# Side-chain replacements in a nanobody against an Alteromonas protein

The target is the regulator of ribonuclease activity B domain-containing protein from an Alteromonas species.

Target sequence: MFFSLMAKAELFKRNTNGNLQVINALINAGSAPKNLHPIEHHFYCFEETCIEALKKKGEALGFKLANLGSNIEDGVVYWYGDLIKPEALGLSSINKTNIVMLQLAQDIGAEYDGWGTSVVK

Starting nanobody, numbered sequentially along the chain: QVQLQESGGGLVQAGGSLRLSCAGSGRIYDFPVMAWFRQAPGKEREFVSSIVMGSGSAVYRDSVKGRFTIARDNAANAVYLQMNSLKPEDTAVYYCAAISIRLRKHYWGQGTQVTVSS

Predicted structure:
Amino acid sequence: MFFSLMAKAELFKRNTNGNLQVINALINAGSAPKNLHPIEHHFYCFEETCIEALKKKGEALGFKLANLGSNIEDGVVYWYGDLIKPEALGLSSINKTNIVMLQLAQDIGAEYDGWGTSVVK
Amino acid sequence: QVQLQESGGGLVQAGGSLRLSCAGSGRIYDFPVMAWFRQAPGKEREFVSSIVMGSGSAVYRDSVKGRFTIARDNAANAVYLQMNSLKPEDTAVYYCAAISIRLRKHYWGQGTQVTVSS
């Protein structure tokens, strides 16, 4: 328990610096943080079964999988996709979701590449 | 930080075999894909094979399919390239790489020379 709690707290600290900067940049660009934003969480998979797992597990968490594609970079075949849910720009909720997404990526063998959204006035 | 050390290169006659090894250390767990590349004199570095470390799924350049086999040993943080039915065209410096799409990084070993004589 104590070791697991410390590991999650350390992961949480590593993610929070970037999240506040992104939220502030959105607000400075004109976003109203209480409005629902189309928040996208970016993933890379290295086999098609990972995309299937991302869809199933993401939908179970209330997200939709979208913006799907694939590419080859230096001989490495990969797939990409976004888990999307409309949410307000809340630092606490985004930090919690980041931990969930990092854990999901580890469970299915994906890379989690953070989140983004558009300005919503 | 990732450190990669290749070994197993050498001189072999056409039709022969070699087994390359790549030992990884450091934050190798952050890199979901390991790969082999090669570079012949005067040519650009080219992809040979890759393996997804979590699943063992592998990809091969067409010219080595059926002759080369990539394998992983996650406990040893290592990958291997078994090279059979070698041809003079396979002569190159072989590089191990650790690859992350998220980080947009390739960590490279120093390379090991493979020379196939006719």

All structures and changes in binding described here are computational predictions, and none has been checked by experiment.

## S55K+R102Y

For the S55K+R102Y variant, predicted binding is far worse than for the starting nanobody, which remains the reference, the best design so far. In the binder's CDR2, S55 hydrogen-bonds to target E47, while R102 in CDR3 lies against target Y44, E111 and D113 and makes a backbone hydrogen bond to E111. The variant cannot be placed reliably, so its contacts offer no explanation.

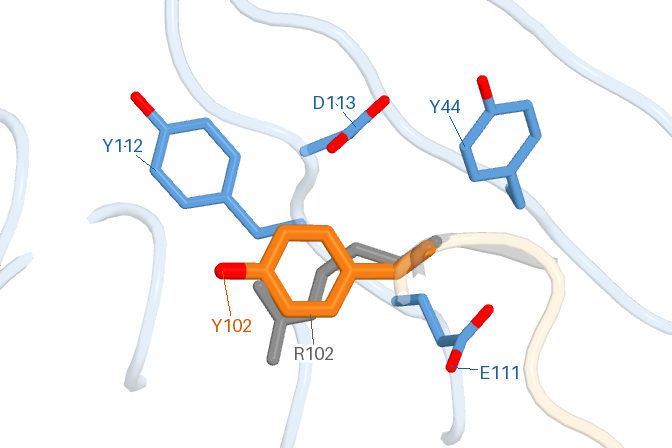
R102Y laid onto the reference pose, with the old side chain gray, the new one orange and target Y44, E111, Y112 and D113 blue. Throughout, dashed lines are the polar contacts of just the one model drawn; the text goes by what most predictions agree on, which may be fewer bonds.

## D30N+S100K

After D30N+S100K, the binder is expected to lose affinity relative to the reference. Binder D30 only grazes target E111, and N30 makes no lasting contact. K100 loses the serine's hydrogen bond to E111, and binder R102 stops packing against that glutamate. A small hydroxyl may suit this site better than a long cation.

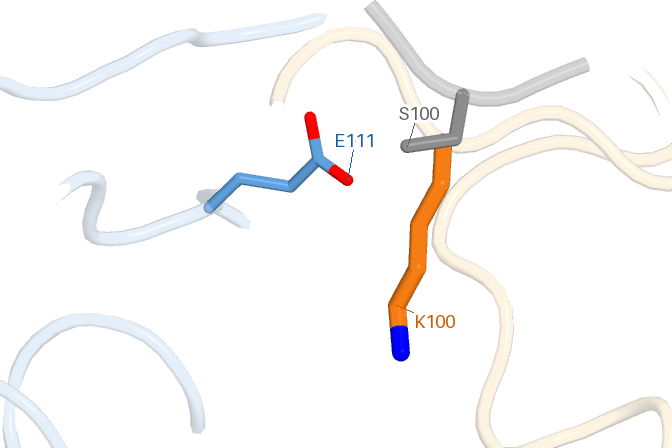
S100K beside target E111.

## F31T

With F31T installed, the nanobody is predicted to be an inferior binder. Neither residue at this CDR1 position touches the target steadily, so the contacts do not explain the loss.

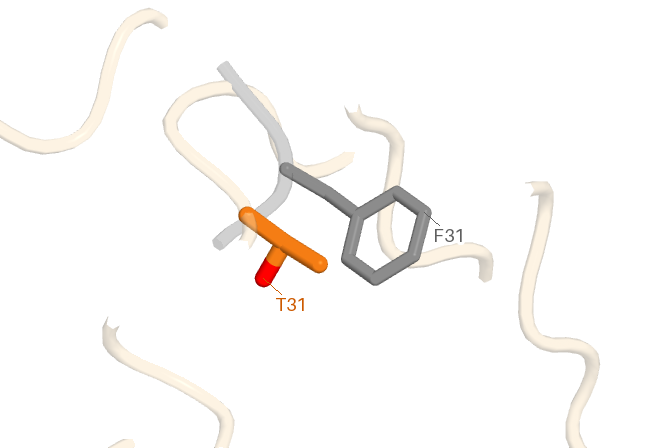
F31T, with no target residue near enough to draw.

## P32K+I101V

In P32K+I101V, modelled binding is roughly preserved, and the reference is unchanged. Binder P32 rests on target F46 and E111; lysine keeps F46, reaches G109 and A110, and hydrogen-bonds to Q106. Shortening binder I101 to valine gives up target E73 but retains Y44, F46, Y78 and the backbone bond to E111. Both replacements may be tolerated, or their effects may cancel.

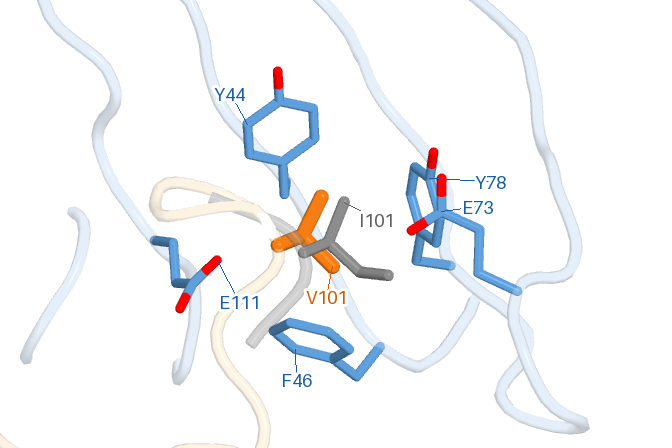
I101V among target Y44, F46, E73, Y78 and E111.

## V52Y+R102Y

According to the structural model, V52Y+R102Y greatly decreases binding. Binder V52 normally sits against target F46, and the variant has no dependable pose. R102Y has now accompanied two large losses, which casts suspicion on exchanging a cation for a ring beside target E111 and D113.

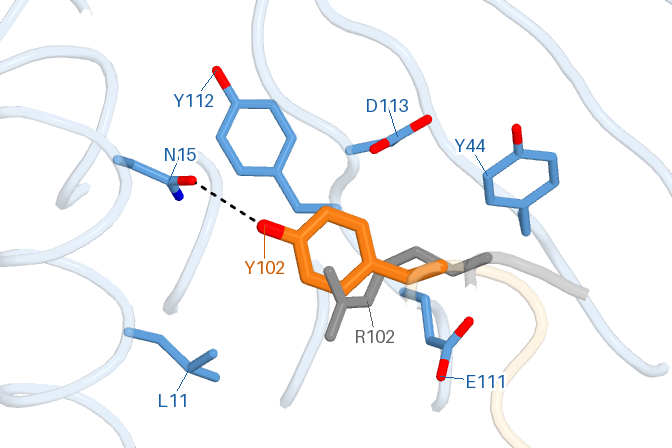
R102Y with target L11, N15, Y44, E111, Y112 and D113.

## Y29F+K105E

For the Y29F+K105E variant, predicted binding is better, and it becomes the reference. The binder loses a hydroxyl in CDR1 and reverses a charge in CDR3. Neither position has a stable target contact before or after, leaving the gain unexplained.

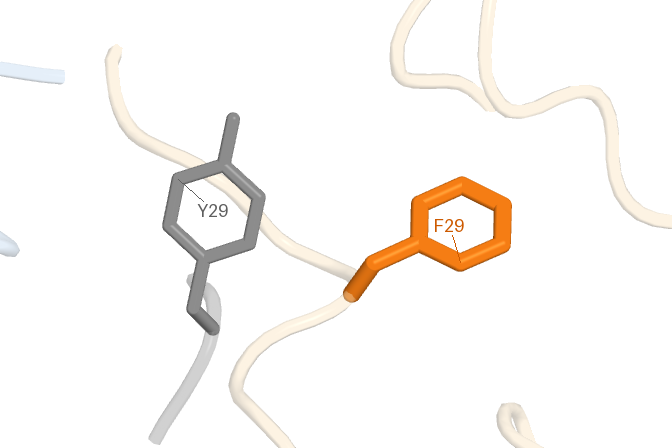
Y29F, with the old binder laid onto the new pose and no target residue near enough to draw.

## V33L+G54V

After V33L+G54V, the binder shows a computed gain in affinity, and both replacements are carried forward. Leucine maintains the valine's contact with target F46, while V54 reaches target G109, where glycine had no steady partner. Added nonpolar surface plausibly helps, although the two contributions cannot be separated.

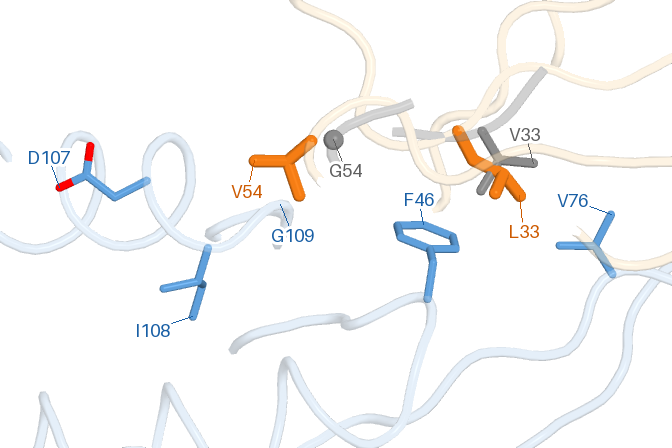
V33L+G54V with target F46, V76, D107, I108 and G109.

## L103D

With L103D installed, the nanobody is predicted to be a superior binder and becomes the reference. Neither side chain holds a target contact, yet binder P32 gains packing against target G109, and binder I99 against target F46 and V76. The effect appears indirect, perhaps through the conformation of CDR3.

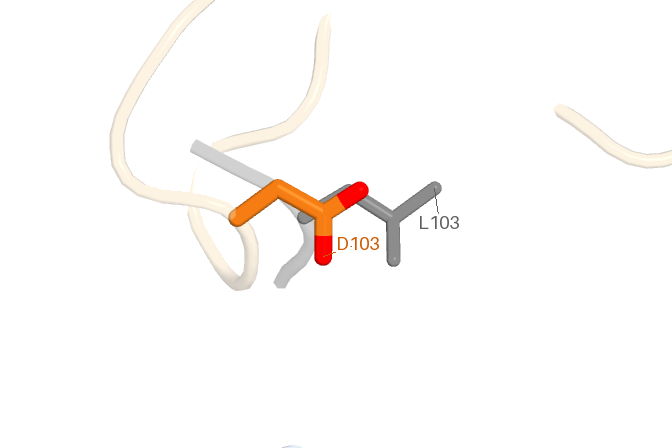
L103D, with no target residue within drawing range.

## L33F+R102A

In L33F+R102A, modelled binding is greatly diminished. Binder F33 touches target V76 as well as F46. A102 keeps the arginine's packing partners and backbone bond, but lacks the salt bridge to target E111 present in the reference. The pose shifts, adding a hydrogen bond from binder S50 to the target G75 backbone but separating binder P32, F37 and F47 from target G109, D74 and V76, respectively. Lost charge or added bulk could be responsible.

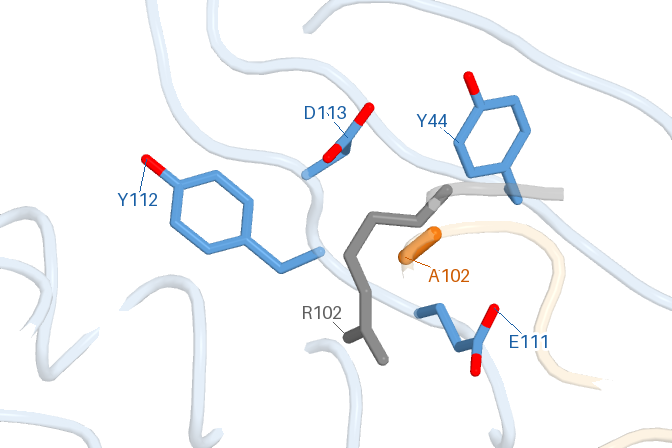
R102A with target Y44, E111, Y112 and D113.

## P32G+S55G

According to the structural model, P32G+S55G sharply decreases binding, and no reliable pose emerges. In the reference, binder P32 fits against target F46, G109, A110 and E111, and binder S55 bonds to target E47. Glycines remove both side chains and may also loosen the loops.

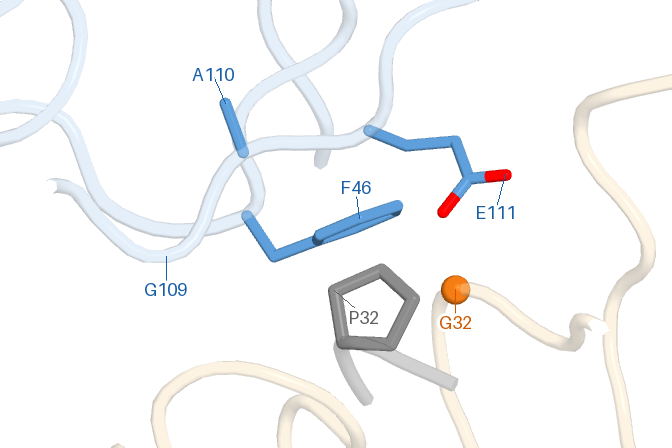
P32G with target F46, G109, A110 and E111.

## S57N+S100R

For the S57N+S100R variant, predicted binding is worse. Binder N57 preserves the serine's hydrogen bond to target E47, whereas R100 exchanges the bond to target E111 for simple packing. Binder P32 also loses target G109 and E111, and binder I99 loses target F46. As with S100K, a long side chain may disturb its neighbours despite its complementary charge.

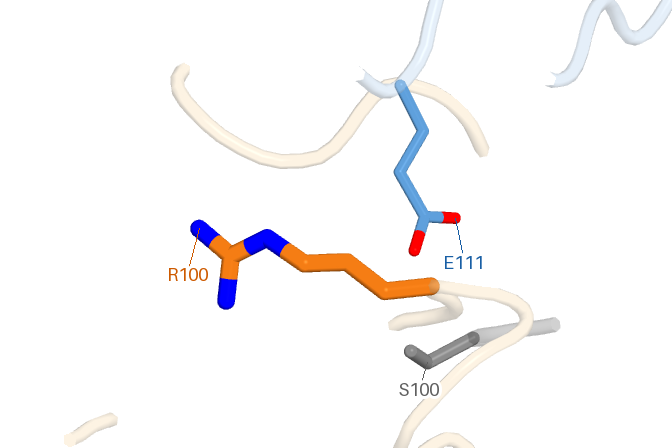
S100R beside target E111.

## V52H+R102L

After V52H+R102L, a large loss in affinity is expected. Binder H52 leaves target F46, stays against E47 and bonds to the G109 backbone, while binder V54 gains target I108. L102 retains packing and the backbone bond but cannot form the salt bridge to target E111. Binder R104 loses its hydrogen bond to target Y44 and salt bridge to D113, and binder I99 loses target V76. The new contacts apparently cannot compensate.

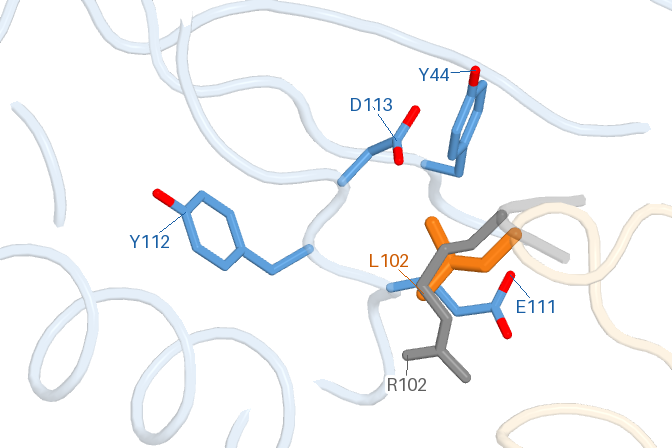
R102L with target Y44, E111, Y112 and D113.

## S57E

With S57E installed, the nanobody is predicted to be a far inferior binder. A hydroxyl that bonds to target E47 gives way to a carboxylate close to that same acid, and the binder adopts a different pose. Charge repulsion is the likely cause.

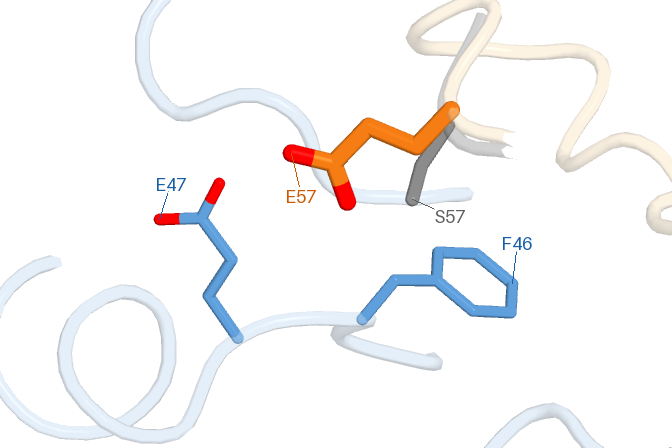
S57E near target F46 and E47, with the old binder laid onto the new pose.

## I101L

In I101L, computed binding is diminished. Leucine still meets target Y44, F46 and Y78 and adds E73, but the backbone bond to E111 disappears. The pose shifts, taking binder P32 off target F46, G109 and E111. Target R14 now forms a salt bridge with binder D30 but also meets the like-charged binder R27. Since valine kept the backbone bond, branching at the β-carbon may help position the loop.

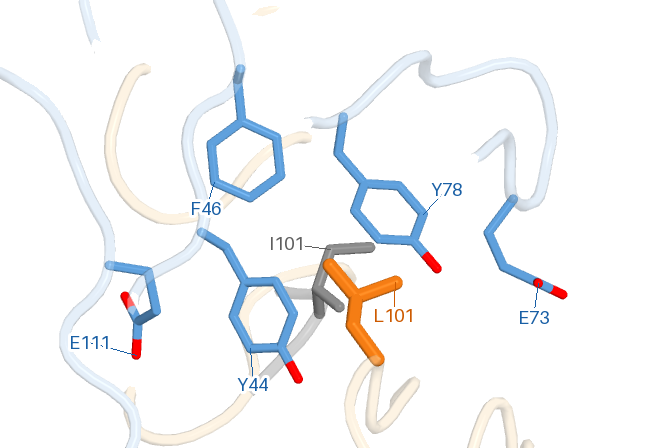
I101L among target Y44, F46, E73, Y78 and E111.

## P32E+R102F

According to the structural model, P32E+R102F greatly decreases binding. Without a trustworthy pose, reasons can only be inferred from the reference: the binder gains an acid where proline touched target E111 and loses the arginine that paired with that residue.

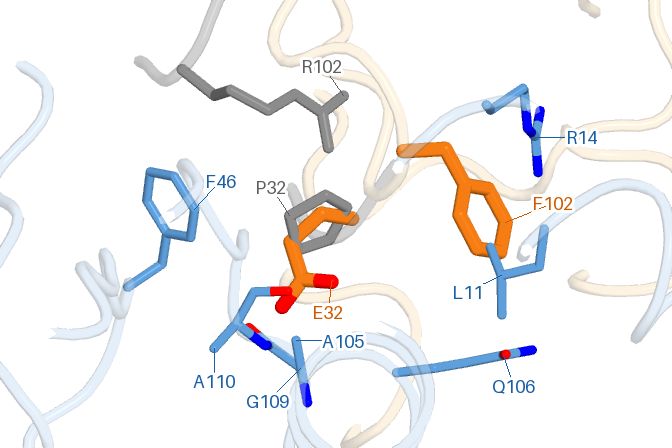
P32E+R102F laid onto the reference pose, with target L11, R14, F46, A105, Q106, G109 and A110.

## L33F+I101L

For the L33F+I101L variant, predicted binding is far worse, and its placement is uncertain. Binder L33 and I101 both lean on target F46 in the reference. The loss exceeds that of I101L alone, suggesting that phenylalanine crowds this shared surface.

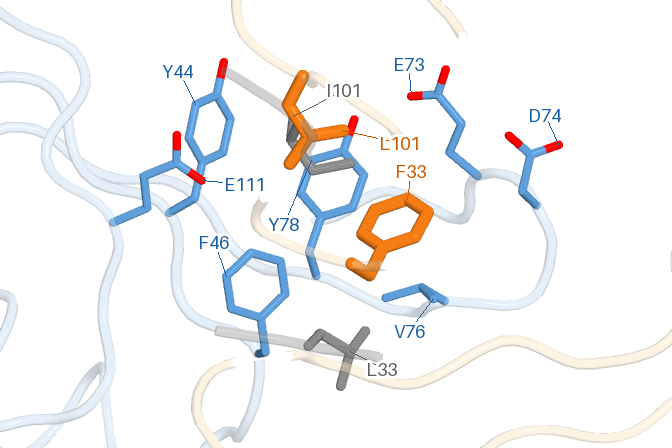
L33F+I101L with target Y44, F46, E73, D74, V76, Y78 and E111.

## I99V+I101T

After I99V+I101T, the binder shows a large computed loss in affinity. Binder I99 covers target F46 and V76, whereas valine merely brushes F46. T101 keeps the isoleucine's contacts but brings a hydroxyl to an aromatic patch. The pose shifts, and binder R104 loses its bonds to target Y44 and D113. Reduced hydrophobic packing is a plausible cause, even with β-branching retained.

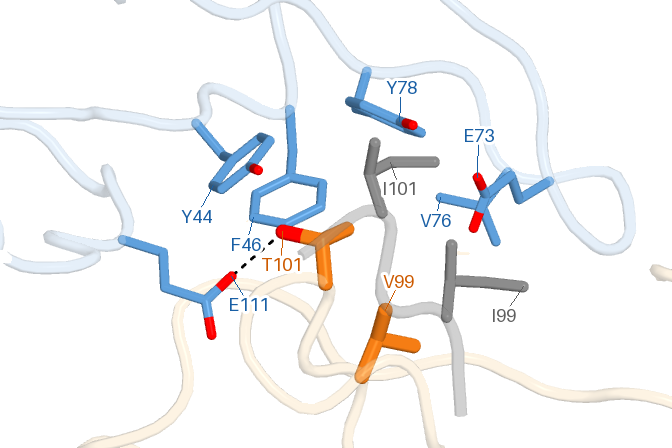
I99V+I101T with target Y44, F46, E73, V76, Y78 and E111.

## Y29F+V33L+G54V+L103D+K105E

The best design overall combines these five replacements. It is predicted to bind far better than the starting nanobody, with a confidently modelled interface.

Final sequence: QVQLQESGGGLVQAGGSLRLSCAGSGRIFDFPLMAWFRQAPGKEREFVSSIVMVSGSAVYRDSVKGRFTIARDNAANAVYLQMNSLKPEDTAVYYCAAISIRDREHYWGQGTQVTVSS

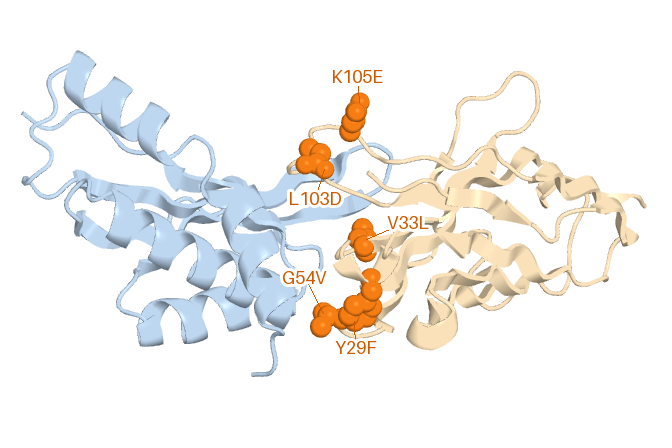
The final complex, with the target pale blue, the binder pale orange and side chains that differ from the start as orange spheres.

The predictions favor a binder that covers target Y44, F46, V76 and Y78 with aliphatic side chains. Binder P32, L33, V52, I99 and I101 converge on target F46, and binder V54 extends the surface to target G109. The binder's framework residues F37 and F47 rest on the target stretch from D74 to V76.

Around this patch, the target's acids favor specific partners: small hydrogen-bonding residues at binder positions 55 and 57 for E47, serine at 100 and arginine at 102 for E111, and arginine at 104 for D113. The backbone bonds from binder positions 101 and 102 to target E111 are worth preserving. Away from direct contact, the predictions favor binder F31, D103 and the F29/E105 pair.

The clearest things to avoid in the binder, each tested alone, are an acid at 57, leucine at 101 and threonine at 31. Paired replacements argue less directly against removing R102, long cations at 100, aromatic rings at 33 or 52, glycines at 32 and 55, and reduced nonpolar surface at 99 and 101.